Q: The target is the group-specific protein from Bacillus cereus.

Target sequence: MNNRRLEFDYKTASCADLGHGLKRYYWMKEIQIVGNEYLDIQLAVQENQAVIGTGFSTHPLQNIYGVGTRPIYQFIMIISLYNAEAANVETKVLLNVWAMAIEWSER

Starting minibinder: SFDIFKALKDFEKKLKTSDPFKAFEEFMVKVHKNPEFRGEFKMNETKDGQSFTMDIEIPDKGEKIDVKFEVDKKGNVSSKIEVEQ

Modelled complex:
């Protein structure tokens, strides 16, 4: 069973250099998600980095929950979202999502 | 020296009085600056409140610290901190 997936990568992110080999990547995208639907958000940083942190929020805040996270490789993280609204109720929000990454040689 | 439990307590206090994302980012930086620790961090915001999850390892000691802070709609903070070997 495959969820619908949206893909984000570092090339389209806002990036903040936090020093010590840490970078924060940030994305904003308007999304639509219906009630009782799952949506996977794939976040890719640079291939020489590892994701050590992630999170999301929506504007406006909604009954959209993070129900799982899993890495594919150290540089790709998937966040699974679930919309807890009634089925067929479409929710349109501005999704904010971020990834904190380190370079492999910076620990 | 860096005291991870003091840092966690300081973060918890900030959940009530400042920008929670900024506080969480600062905490992540502090953990990363201290190489005896490794951390994975998650933050979610929903209509029901905010959730902050931290999986912190001390590899040289074989210890893990599992942390969850939740802030409900009313601003009540709850925490769970488990130390494992």

All structures and binding effects here are predicted by computation, with no experimental measurements behind them.

What does T46N do to the binder?

A: The predicted effect is positive. On the binder's first strand, T46 rests against target Y65. Asparagine keeps that contact and adds a hydrogen bond to the backbone of target I64, while binder E45 picks up target L61. The longer amide probably reaches a partner that threonine cannot. This variant becomes the parent sequence.

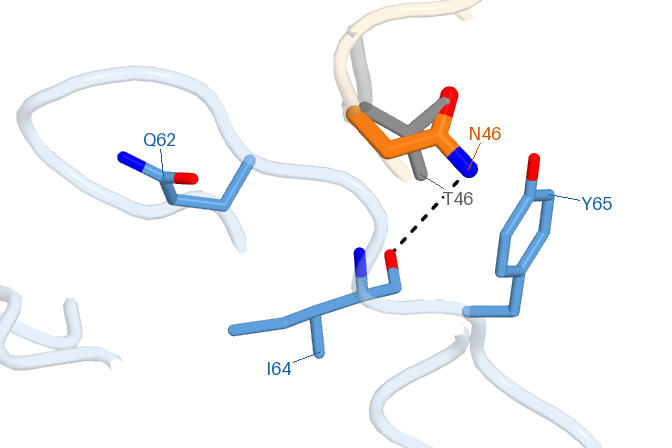
T46N near target Q62, I64 and Y65, with the old side chain gray, the new one orange and target residues blue. The close-ups each come from a single predicted structure, whose polar contacts are dashed; some don't hold up in repeat predictions, and the text doesn't count them.

Q: What about E25V/P35W?

A: It scores far below the parent sequence, which stays. E25, on the binder's second helix, lies against target L18 and forms a salt bridge with target R24, while loop residue P35 only grazes target R107. The variant has no reliable predicted placement. Valine cannot make the salt bridge, but the bulky tryptophan may also contribute.

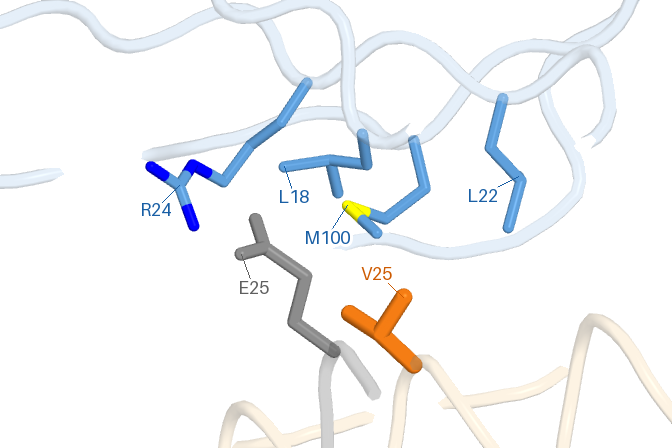
E25V with target L18, L22, R24 and M100.

Q: And E25R/M43R/N46G?

A: These are predicted to be severely damaging and are dropped. No dependable complex emerges. Arginine at 25 would bring a like charge toward target R24, and glycine at 46 removes the amide that reaches target I64. Binder M43 pairs through its backbone with target T54 and F56, where a charged side chain might fit poorly. The blame cannot be divided.

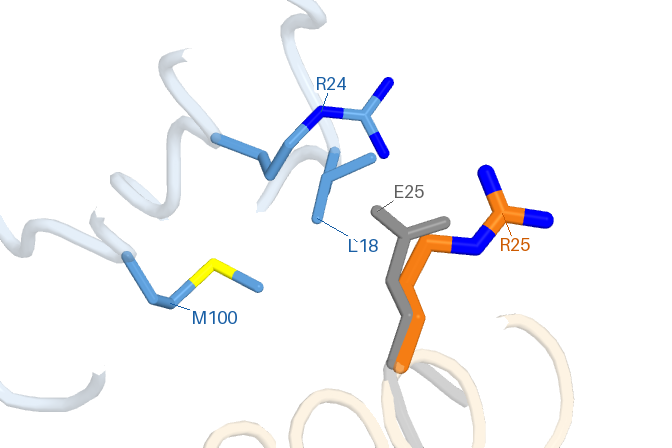
E25R, overlaid on the parent's pose, with target L18, R24 and M100.

Q: How does F41G fare?

A: It is far less likely to bind, by the model, and is discarded. Binder F41 makes backbone hydrogen bonds with target I52 and T54, and its ring leans on I52. With glycine, the binding arrangement becomes uncertain. Losing the ring and making the backbone more flexible plausibly undermines the strand pairing.

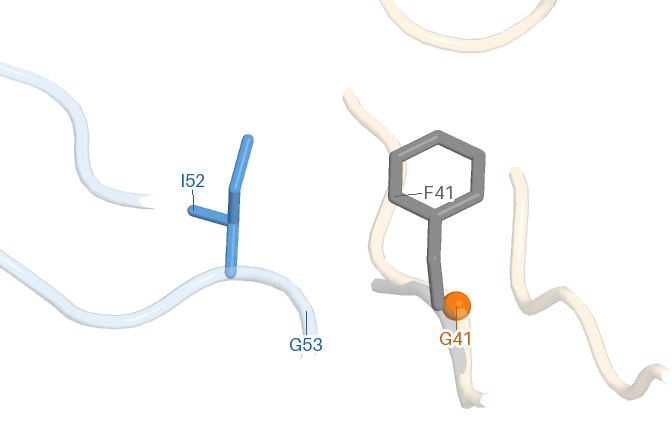
F41G, overlaid on the parent's pose, with target I52 and G53.

Q: What happens with E40L?

A: It is predicted to be tolerated, scoring level with the parent sequence, which is retained. On the binder strand, E40 hardly reaches target I52, whereas leucine settles against it, as does binder H32. However, binder H32 and N46 lose their hydrogen bonds to the backbones of target H20 and I64. The gains and losses may cancel.

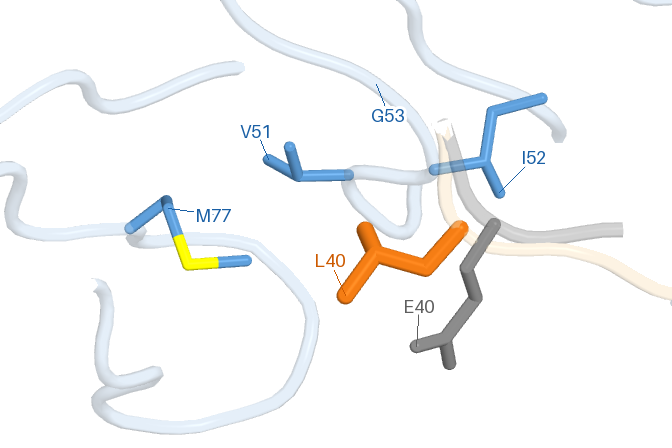
E40L with target V51, I52, G53 and M77.

Q: And E40V?

A: Valine is predicted to impair binding and is not kept. Like glutamate, it only brushes target I52. It may be too short to make leucine's contact, though the contacts do not explain why it falls below glutamate.

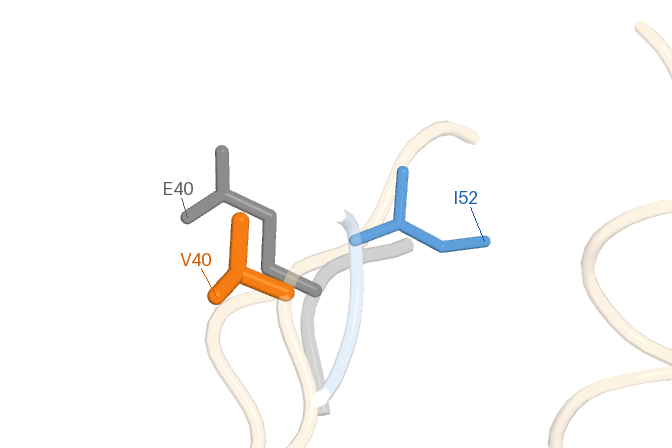
E40V with target I52.

Q: What does E45Y do?

A: The predicted effect is strongly negative, so E45 stays. This binder strand residue pairs with the backbone of target F56 and touches target S57 and L61. The model cannot place the tyrosine variant with confidence. A rigid ring may crowd this stretch, but that is conjecture.

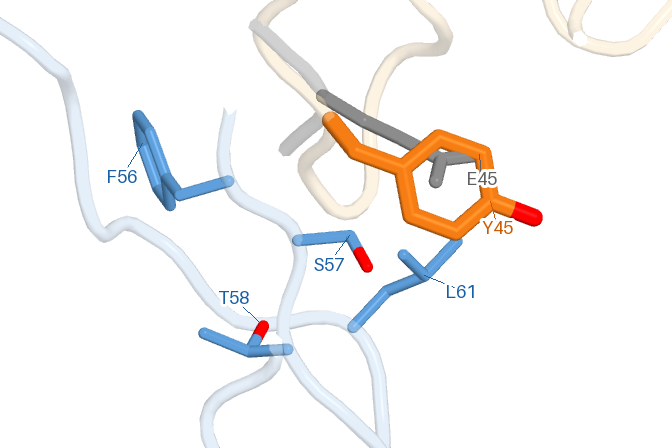
E45Y with target F56, S57, T58 and L61.

Q: What about E25S?

A: It scores below the parent sequence and is set aside. Serine keeps only a faint touch on target L18 and R24, the salt bridge disappears, and binder H32 loses target L22. As a lone substitution, it suggests that glutamate's reach, charge or both matter here.

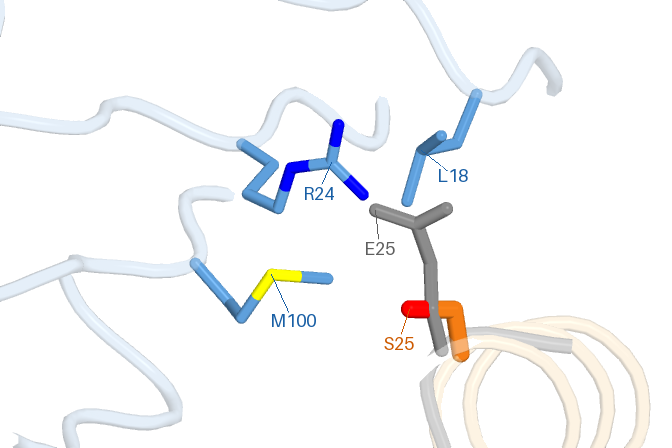
E25S with target L18, R24 and M100.

Q: How does F41H compare?

A: It is less likely to bind, by the model, so F41 remains. Histidine preserves the backbone bonds to target I52 and T54 but gives up the side-chain contact with I52. Binder H32 gains I52 while losing target I102 and its bond to target H20, and binder N46 loses its bond to target I64. Together with the glycine result, this suggests that a large nonpolar ring helps seat the strand.

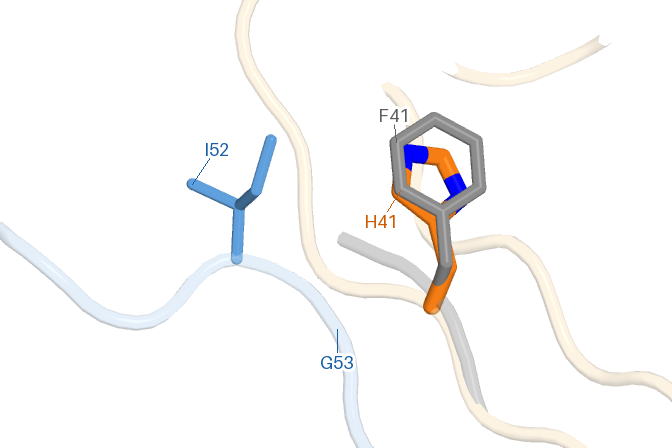
F41H with target I52 and G53.

Q: What comes of E25D/K42N?

A: The pair is predicted to impair binding and is not carried forward. Aspartate keeps both target L18 and the salt bridge to R24. On the binder strand, position 42 trades lysine's hydrogen bond to target T69 for asparagine's bonds to target T54. Binder F24 and M28 shift from target W98 to M100 and I52, respectively, and binder V29 loses target L22. That altered helix packing may be the cost, and either substitution could cause it.

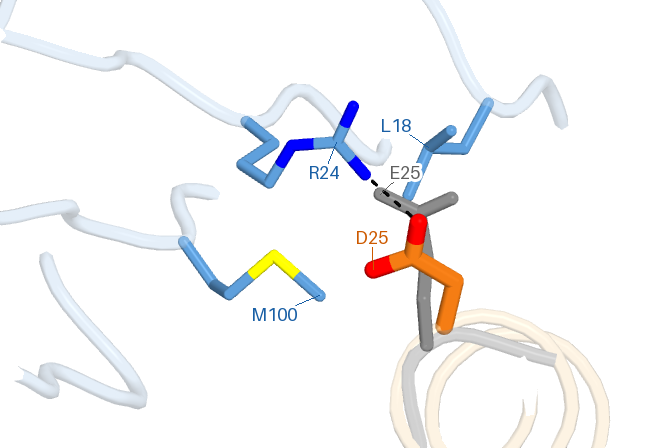
E25D with target L18, R24 and M100.

Q: And R38A/M43F/N46S?

A: This variant scores far below the parent sequence and is dropped, with no trustworthy complex to inspect. Binder R38 has no consistent target contact to lose. Phenylalanine might crowd the strand pairing of binder M43 with target T54 and F56, and serine may fall short of target I64, but neither is tested alone.

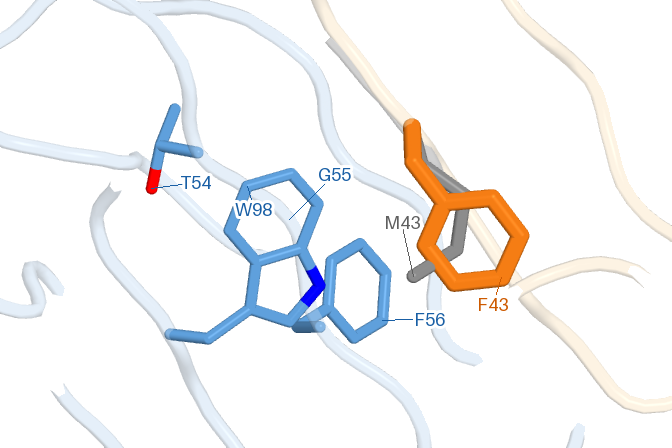
M43F, overlaid on the parent's pose, with target T54, G55, F56 and W98.

Q: What does E25Y/V29A do?

A: The predicted effect is negative, leaving the parent sequence unchanged. Tyrosine lies against target L18, R24 and M100 but forms no salt bridge. One helical turn along, V29 contacts target L18 and L22, whereas alanine just skims L22. Binder F24 and M28 also lose target W98, and binder H32 its bond to target H20. The ring apparently cannot offset these losses.

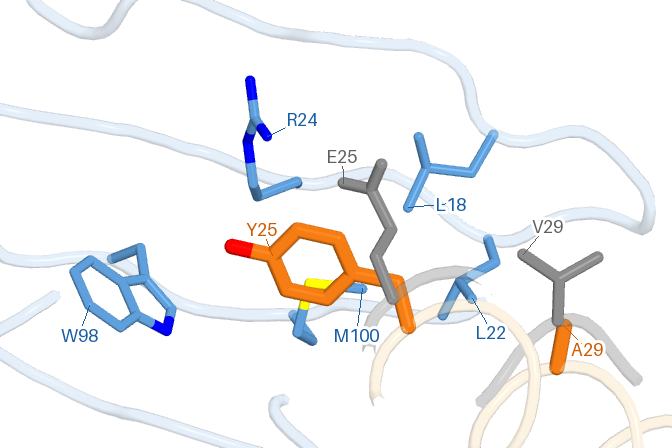
E25Y/V29A with target L18, L22, R24, W98 and M100.

Q: How about H32F/K42T?

A: The pair is predicted to be advantageous and becomes the parent sequence. On the binder helix, H32 bonds to the backbone of target H20 and touches H20, L22 and I102. Phenylalanine instead sits against target L22 and I52, and binder M28 also gains I52. Threonine at 42 gives up the bond to target T69 and only brushes T54. A nonpolar ring may suit this greasy patch better, although the two substitutions are not separated.

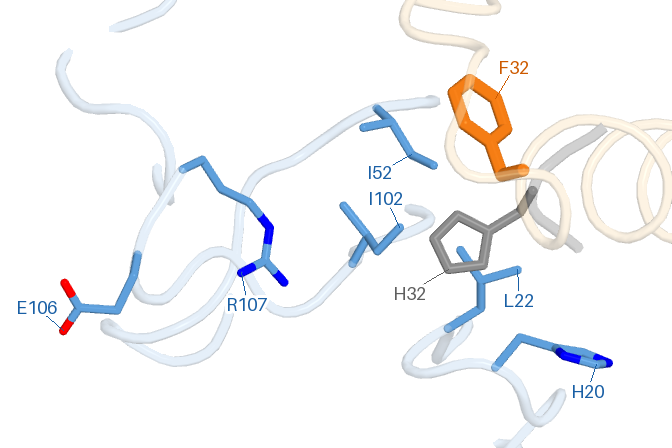
H32F with target H20, L22, I52, I102, E106 and R107.

Q: What does E40L do in this background?

A: Here it is predicted to improve binding and joins the parent sequence. Binder E40 now lies against target M77. Leucine keeps that contact and adds target I52 and G53, while binder T42 closes in on target T54. The substitution was neutral earlier, perhaps because it cost hydrogen bonds, whereas no contacts are lost this time.

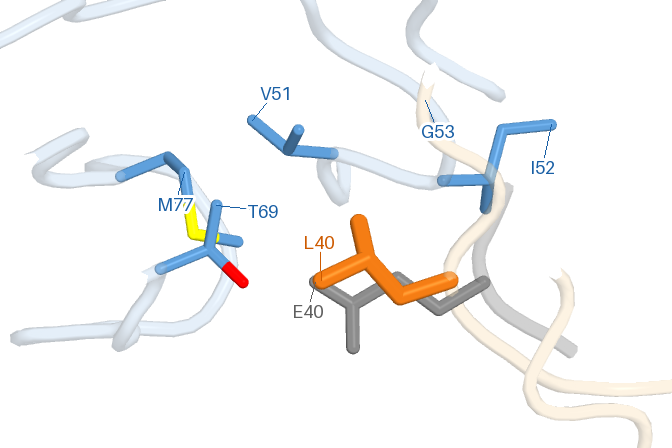
E40L with target V51, I52, G53, T69 and M77.

Q: And M28Q/T42I/D48T?

A: This variant scores above the parent sequence and replaces it. On the binder helix, glutamine keeps methionine's contacts with target W98 and M100 but loses I52. Isoleucine at 42 stays against target T54. In the binder loop, threonine forfeits aspartate's hydrogen bond to target Y65 and scarcely touches it, and binder N46 loses Y65 too. The contacts do not explain the gain, and no single substitution can be credited.

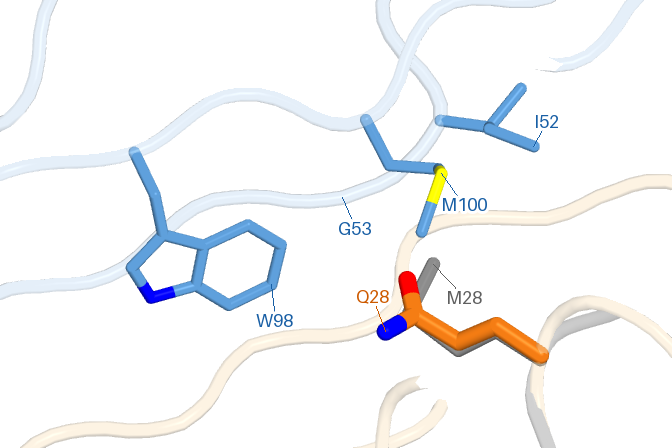
M28Q with target I52, G53, W98 and M100.

Q: What about F37G/F41N/M43F?

A: It is predicted to be highly damaging and is not adopted. Binder loop residue F37 only grazes target R107, while binder F41 and M43 pair with the backbone of target I52, T54 and F56. The variant's position on the target is unresolved. Removing the ring at 41 fits the earlier losses there, but the other substitutions may contribute.

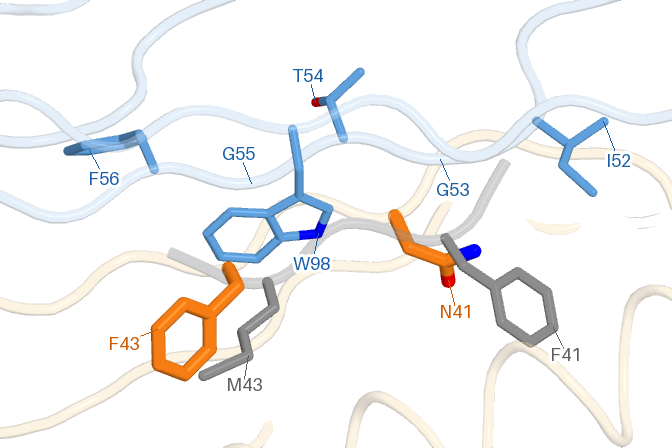
M43F and F41N with target I52, G53, T54, G55, F56 and W98.

Q: Which design is best overall?

A: The one carrying M28Q/H32F/E40L/T42I/N46/D48T, with T42I reached by way of K42T and N46 introduced by T46N. It scores far above the start, and its interface is predicted with confidence.

Final sequence: SFDIFKALKDFEKKLKTSDPFKAFEEFQVKVFKNPEFRGLFIMNENKTGQSFTMDIEIPDKGEKIDVKFEVDKKGNVSSKIEVEQ

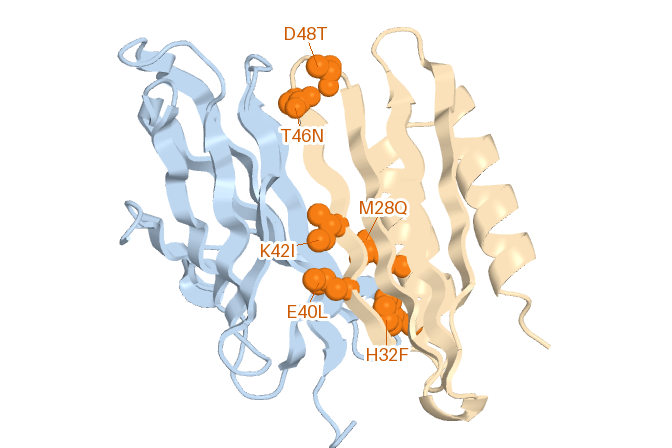
The final complex, with the target pale blue, the binder pale orange and side chains that differ from the start as orange spheres.

Q: What does this target want from a binder?

A: The predictions favor a strand and a helix working together. Binder F41, M43 and E45 pair through their backbones with target I52, T54 and F56, and binder K47 continues the pairing at target Q62. Along that strand, they favor phenylalanine at 41, an amide at 46 to reach the backbone of target I64, and leucine at 40 against target I52 and M77, though leucine helps only once H32F/K42T is present.

On the binder helix, F21, F24 and Q28 cover target W98, V29 and F32 supply nonpolar contacts around target L18, L22 and I52, and E25 forms the salt bridge with target R24. The support for Q28, F32, I42 and T48 comes only from combined substitutions.

The predictions argue against glycine or histidine at binder position 41, valine at 40, tyrosine at 45 and serine at 25. Every other variant that replaces E25 or M43 also scores lower, although always with additional substitutions, so keeping both is the cautious choice.